# Side-chain edits in a minibinder against a GNAT family acetyltransferase

The target was a GNAT family acetyltransferase from Bacillales.

Target sequence: MWPDRELDYIKLKDDEMGQHYGLFVSDQLVSVISLFIENNEAQFRKFATLAGQQGQGYGSQLLSYTIQQAKQAGVQRIYCNARTEKTGFYSKFGLLPTGDSFVRGGKSYVIMERVYAASSSTSHHDSSSEA

Starting binder: MKTIEIYKANLSFFESLSPETKEKVLRRARKLLREARKSGSIFDIDDVSPAGAAALLVGRIDTLPPSARQLVQ

Computed backbone of the complex, before any changes:
Amino acid sequence: MWPDRELDYIKLKDDEMGQHYGLFVSDQLVSVISLFIENNEAQFRKFATLAGQQGQGYGSQLLSYTIQQAKQAGVQRIYCNARTEKTGFYSKFGLLPTGDSFVRGGKSYVIMERVYAASSSTSHHDSSSEA
Amino acid sequence: MKTIEIYKANLSFFESLSPETKEKVLRRARKLLREARKSGSIFDIDDVSPAGAAALLVGRIDTLPPSARQLVQ
Repeated sequence: MWPDRELDYIKLKDDEMGQHYGLFVSDQLVSVISLFIENNEAQFRKFATLAGQQGQGYGSQLLSYTIQQAKQAGVQRIYCNARTEKTGFYSKFGLLPTGDSFVRGGKSYVIMERVYAASSSTSHHDSSSEA
Repeated sequence: MKTIEIYKANLSFFESLSPETKEKVLRRARKLLREARKSGSIFDIDDVSPAGAAALLVGRIDTLPPSARQLVQ
């Protein structure tokens, strides 16, 4: 059986196409995420945080940074394949569940997305609306 | 005092390494991924490739002073 080698080879090709970020805390790699941009859309994949470092907001900081990188690249949509039990985490970043779900390897996923307005540079917000 | 830094992976630099150095970096990457999976990460770690994690490790080292680069080479 070839599971690790073939998986490594396939994901190496994906890694060439993606932008990959890591968050370090005092020289320790604590969280990773991959960003794939195509057709003005960005997909997050391979998001992981070490368990001994969870509860410190590191995953949230890395995801926020990565979303900002996607926005600076001009994407109009950000999405991910979220495990169904993890949708609450993604909702904190403004991603909403789509109607699309699937099962892979016995695990349930829902596609979650956030769409950005194309004309935000011309908008004028009313500051009184935030009080 | 903790410092928080975010780095971008450098896949082309990883691919340029000698086969021996690549294997050392891959061993570290696989260890990182095993620890994350054992710890119950926020998201499914199965989607993170050893090659992707390896490129991240060398991306950080590429920004370090030469003496710190000995961790890879």

All structures and binding outcomes described here were computed rather than measured.

## Asp47Glu and Gly52Ile

Under Asp47Glu and Gly52Ile, predicted binding to the target was far better. In the binder's third helix, Gly52 had only grazed target Asp15, whereas isoleucine packed against Asp15 and His20, plausibly filling empty space. Binder position 47 remained peripheral, although its contribution was not isolated. This mutant became the running best.

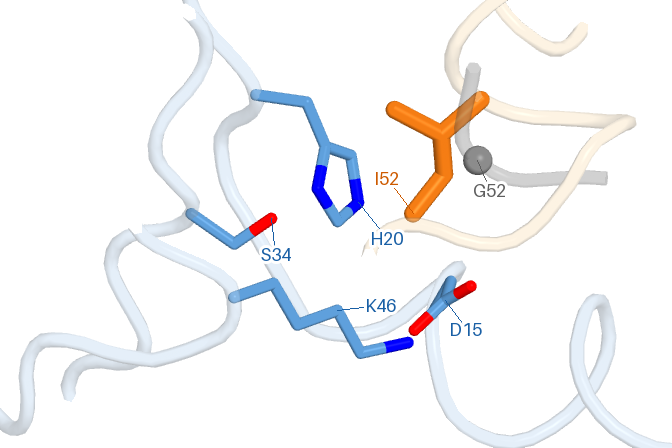
Gly52Ile (old side chain gray, new orange) beside target Asp15, His20, Ser34 and Lys46 (blue). In every panel, a dashed line is a polar contact in that particular model; the text counts only contacts that most of the models share.

## Glu5Asp, Phe43Val and Ile52Met

The binder with Glu5Asp, Phe43Val and Ile52Met was expected to bind far less avidly than the running best. The edits altered a strand residue paired with target Phe24, a loop residue near target Phe47 and the newly packed isoleucine. The mutant could not be placed reliably, leaving the cause unresolved.

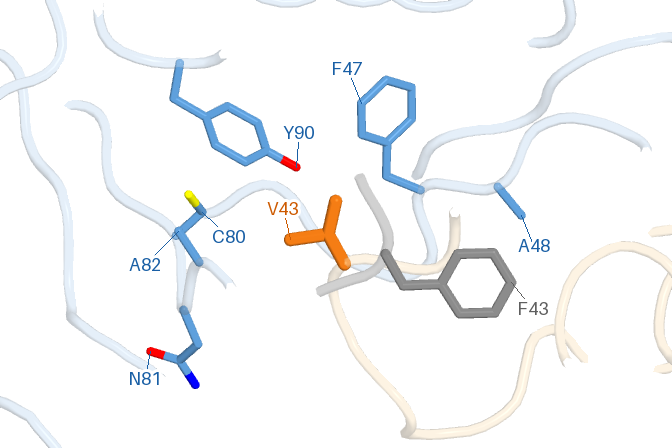
Phe43Val with target Phe47, Asn81 and Tyr90.

## Glu15Asp, Lys22Tyr and Leu26Phe

Our model suggested that Glu15Asp, Lys22Tyr and Leu26Phe hindered recognition of the target. All three helical positions had been marginal to the interface. The phenylalanine gained packing against target Asp8, but the aspartate held no stable contact, and binder Ala36 left target Leu50.

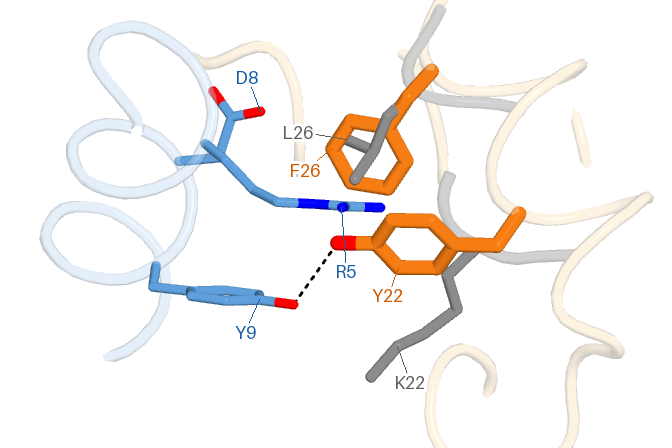
Lys22Tyr and Leu26Phe with target Arg5, Asp8 and Tyr9.

## Ile42Glu, Ser49Val and Arg60His

Under Ile42Glu, Ser49Val and Arg60His, computed binding was far worse, and no dependable complex emerged. Binder Ile42 had rested on target Phe47, and binder Arg60 had formed a salt bridge with target Asp27. Charging a hydrophobic contact and removing an ion pair may both have been costly.

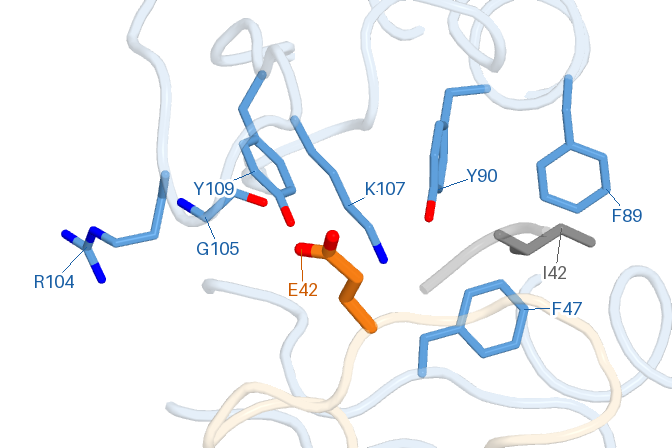
Ile42Glu, laid onto the earlier design's pose, with target Phe47, Phe89 and Tyr90.

## Lys22Ile and Leu56Gln

The binder with Lys22Ile and Leu56Gln was predicted to bind less avidly than the running best. Leu56, in its third helix, had covered target Tyr21, Gly22 and Leu29. Glutamine hydrogen-bonded to the Tyr21 backbone but left Gly22 and Leu29, perhaps a poor exchange for nonpolar packing. The new isoleucine met target Leu7.

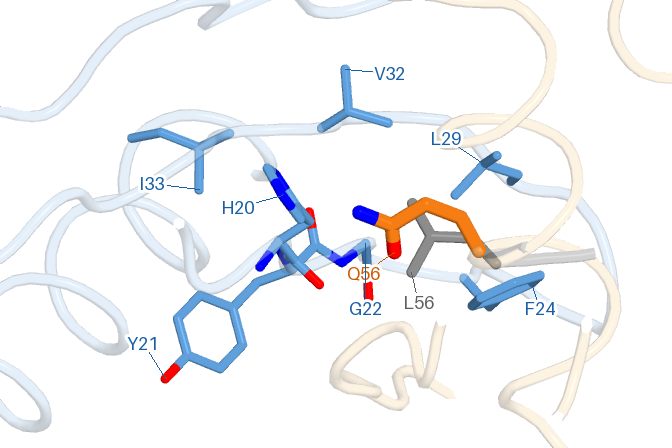
Leu56Gln with target His20, Tyr21, Gly22 and Leu29.

## Ile45Leu, Val48Leu and Ala53Ser

Modelling suggested that Ile45Leu, Val48Leu and Ala53Ser impaired recognition. Binder loop position 45 lost its packing against target Phe102, Arg104 and Tyr109, while position 48 kept target Val32 but lost Lys46. The serine found no lasting partner. The edits together may have unseated the loop.

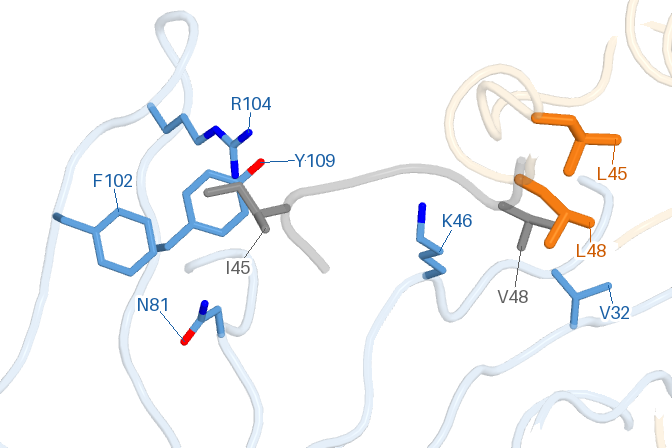
Val48Leu and Ile45Leu with target Val32, Lys46, Phe102 and Tyr109.

## Ile45Pro and Leu57Trp

Under Ile45Pro and Leu57Trp, predicted binding was worse. Proline kept only a glancing contact with target Tyr109, where isoleucine had also engaged Phe102 and Arg104. In the binder's third helix, tryptophan lay against target Phe24 instead of Leu29. Either loss of aliphatic packing could have mattered.

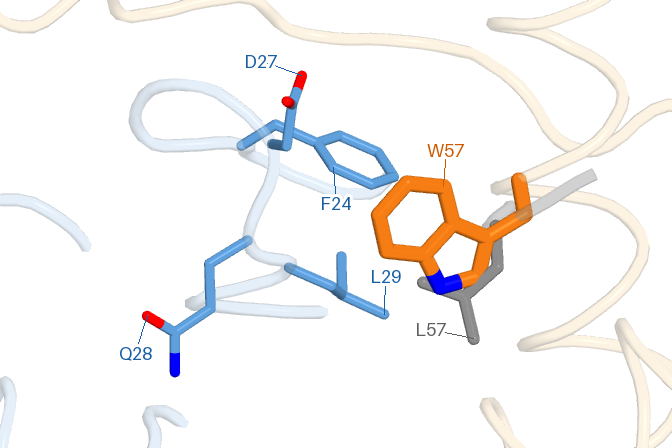
Leu57Trp with target Phe24, Asp27 and Leu29.

## Glu15Arg, Glu23Asp and Leu56Tyr

The binder with Glu15Arg, Glu23Asp and Leu56Tyr was expected to bind less avidly than the running best. The arginine gained a salt bridge to target Glu16, the aspartate preserved one to target Arg5, and the tyrosine hydrogen-bonded to the target backbone. However, binder Ala9, Ala36 and Val48 lost their packing, suggesting that the bulky ring displaced other contacts.

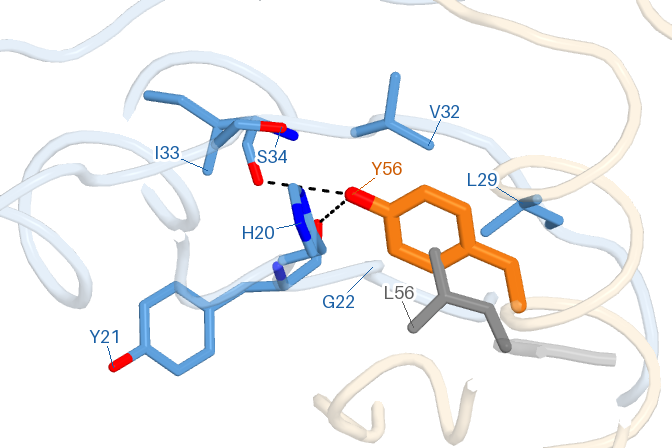
Leu56Tyr with target Tyr21, Val32 and Ile33.

## Lys8Leu, Phe43Leu and Ile45Leu

Our model suggested that Lys8Leu, Phe43Leu and Ile45Leu left recognition about the same. Binder position 8 lost a hydrogen bond to target Gln19, while position 43 gained packing and a backbone hydrogen bond with target Phe47, possibly in compensation. Here binder Leu45 retained isoleucine's contacts, so its fit apparently depended on context. The edits were not kept.

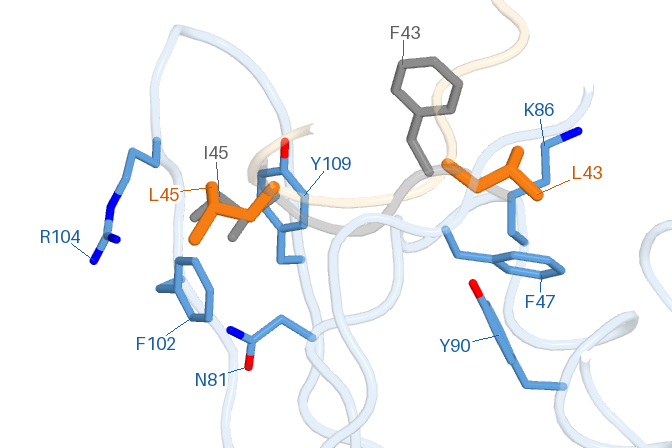
Phe43Leu and Ile45Leu with target Phe47, Phe102, Arg104 and Tyr109.

## Lys22Phe, Gly40Thr and Asp44Trp

Under Lys22Phe, Gly40Thr and Asp44Trp, modelled binding was worse. Binder Asp44 had lain against target Arg45 and hydrogen-bonded to the Lys46 backbone, whereas tryptophan merely brushed target Phe47. A small acid probably suited this basic patch better. The phenylalanine reached target Arg5, and the threonine made no persistent contact.

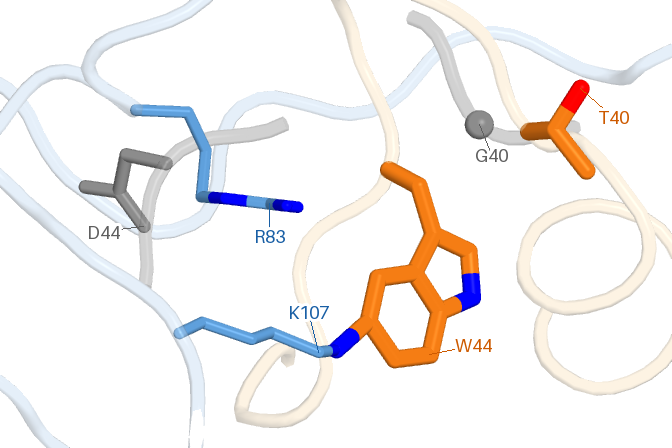
Asp44Trp and Gly40Thr, with the old binder laid onto the new pose, beside target Arg83 and Lys107.

## Lys2Glu, Glu5Arg and Ala51Arg

The binder with Lys2Glu, Glu5Arg and Ala51Arg was predicted to bind more avidly than the running best. Its positions 2 and 5 kept their contacts, while helical position 51 exchanged packing on target Leu12 for salt bridges with Asp15 and Glu16. Binder Ser41 and Phe43 also gained backbone hydrogen bonds to target Thr49 and Phe47. Charge complementarity was a likely contributor, though no edit was isolated. All three were carried forward.

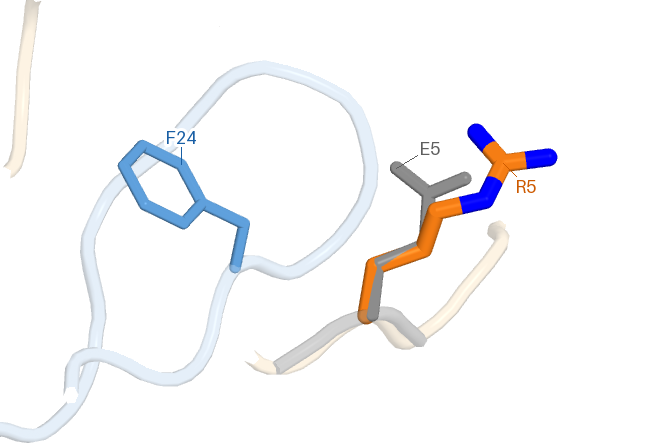
Glu5Arg with target Phe24.

## Ile6Ala and Leu57Tyr

Modelling suggested that Ile6Ala and Leu57Tyr greatly hindered recognition. Ile6, on the binder's strand, had nestled among target Leu23, Leu62 and Tyr65. Alanine reached only Tyr65, probably leaving a hydrophobic hollow unfilled, and binder Ile4 and Lys8 also lost contacts. The new tyrosine kept target Leu29 and added Phe24.

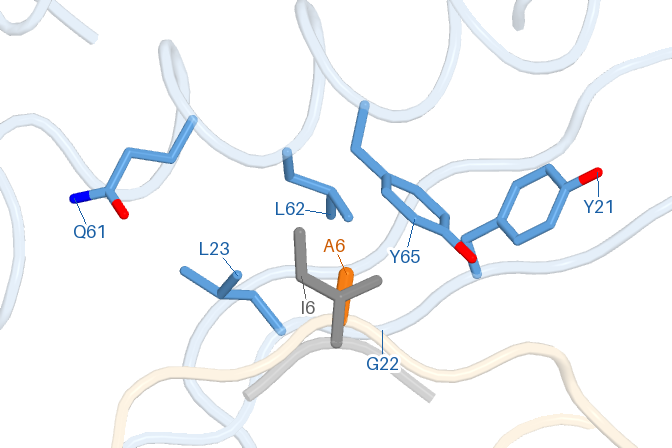
Ile6Ala with target Leu23, Leu62 and Tyr65.

## Phe43Gly and Leu57Tyr

Under Phe43Gly and Leu57Tyr, predicted binding was far worse. Glycine gave up packing against target Phe47, Thr49 and Lys86, and hydrogen bonds from binder positions 41 and 43 disappeared, consistent with a loosened loop. The tyrosine traded target Leu29 for Phe24.

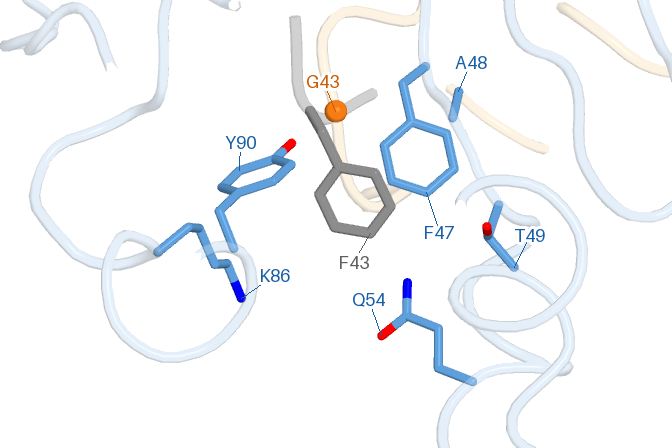
Phe43Gly with target Phe47, Thr49 and Lys86.

## Thr3Ile and Leu57Tyr

The binder with Thr3Ile and Leu57Tyr was expected to bind far less avidly than the running best. Its position 3 kept a backbone hydrogen bond to target Ser26, but the tyrosine lost target Leu29 without finding another partner. Binder Ser41 also lost hydrogen bonds, which the local contacts did not explain.

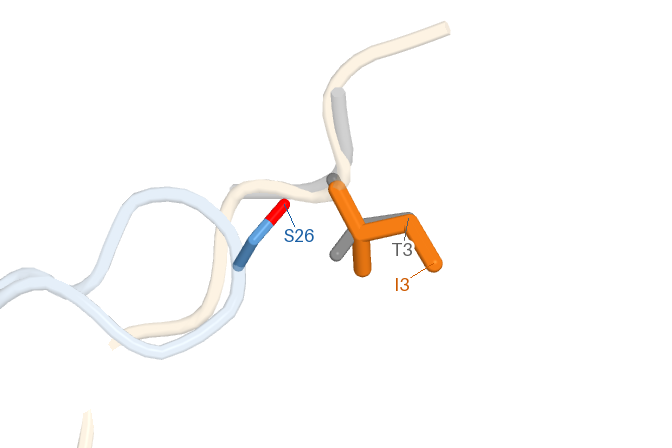
Thr3Ile with target Ser26.

## Leu56Ile and Leu57Tyr

Our model suggested that Leu56Ile and Leu57Tyr weakened recognition. Both positions kept their partners and added target Phe24, yet binder Val48 left target Lys46, and binder Ser49 lost its hydrogen bond to target Asp15. Broader helix contact may have come at the loop's expense.

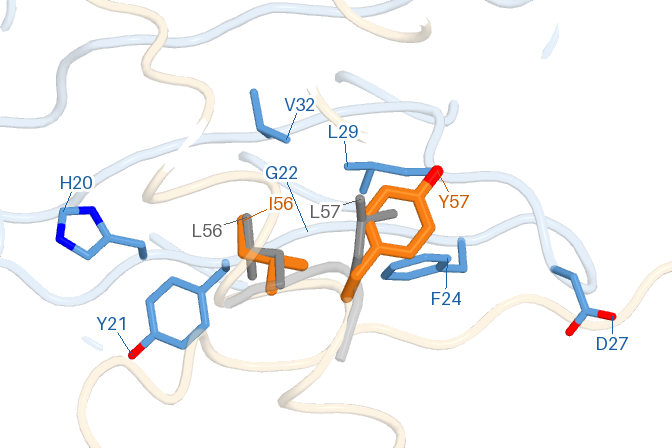
Leu56Ile and Leu57Tyr with target Tyr21, Phe24, Leu29 and Val32.

## Asp46Trp and Leu56Thr

Under Asp46Trp and Leu56Thr, computed binding was far worse. Binder Asp46 had formed salt bridges with target Arg45 and Lys46, which probably outweighed repulsion from nearby target Asp14; tryptophan made no stable contact. The smaller threonine met target Phe24 and Leu29 instead of Tyr21, Gly22 and Val32.

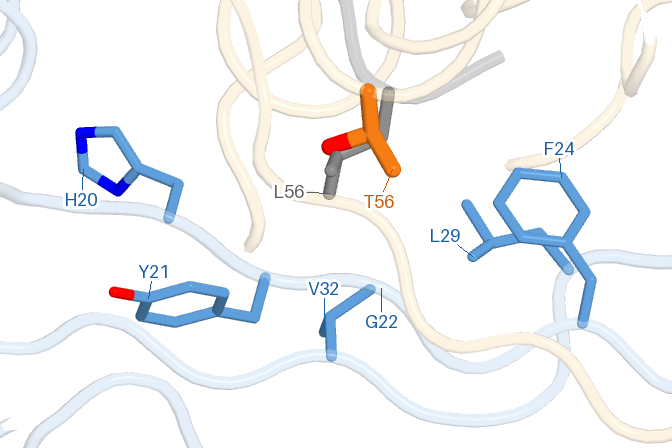
Leu56Thr with target Tyr21, Phe24, Leu29 and Val32.

## Arg51Ala and Ile52Lys

The binder with Arg51Ala and Ile52Lys was predicted to bind far less avidly than the running best. Alanine abolished the salt bridges from position 51 to target Asp15 and Glu16. Lysine paired with Asp15 but brought positive charge near target Lys46, and the binder shifted. Lost attraction and new repulsion may both have contributed.

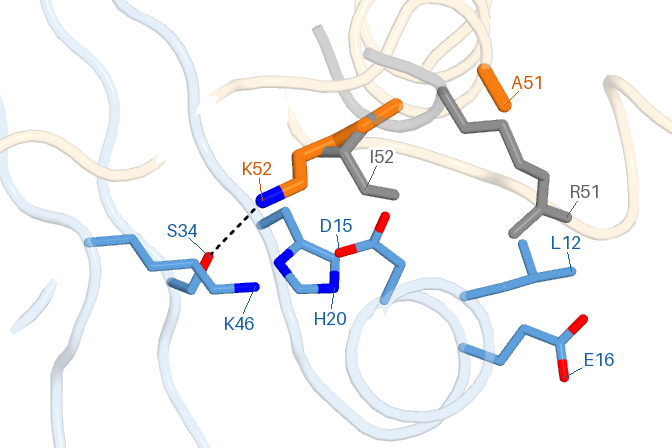
Ile52Lys and Arg51Ala with target Asp15, Glu16, His20 and Lys46.

## What the predictions favor

The best design carried Lys2Glu, Glu5Arg, Asp47Glu, Ala51Arg and Gly52Ile. Its interface was modelled with confidence, and its predicted binding was far better than that of the start.

Final binder: METIRIYKANLSFFESLSPETKEKVLRRARKLLREARKSGSIFDIDEVSPRIAAALLVGRIDTLPPSARQLVQ

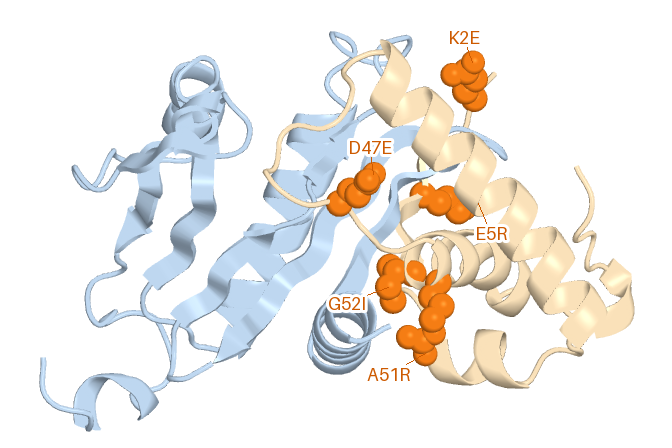
The final complex, with the target pale blue, the binder pale orange and side chains that differ from the start as orange spheres.

Because edits came in groups, preferences at single positions remained inferences. The predictions favored a binder strand paired with the target backbone from His20 to Ser26, with hydrophobic residues at binder positions 4 and 6 covering target Leu23, Tyr58, Leu62 and Tyr65.

In the binder's loop, they favored hydrogen bonding from Ser41, sizeable hydrophobic residues at 43 and 45, and aspartates at 44 and 46 facing target Arg45 and Lys46. In its third helix, they favored arginine at 51 opposite target Asp15 and Glu16, isoleucine at 52 against target His20, leucines at 56 and 57, and arginine at 60 beside target Asp27.

They disfavored mutants that stripped the side chains from binder positions 6 or 43, replaced the loop aspartates with tryptophan, put positive charge at 52, made 56 polar, or placed aromatic rings at 56 or 57, even when such edits brought new local contacts.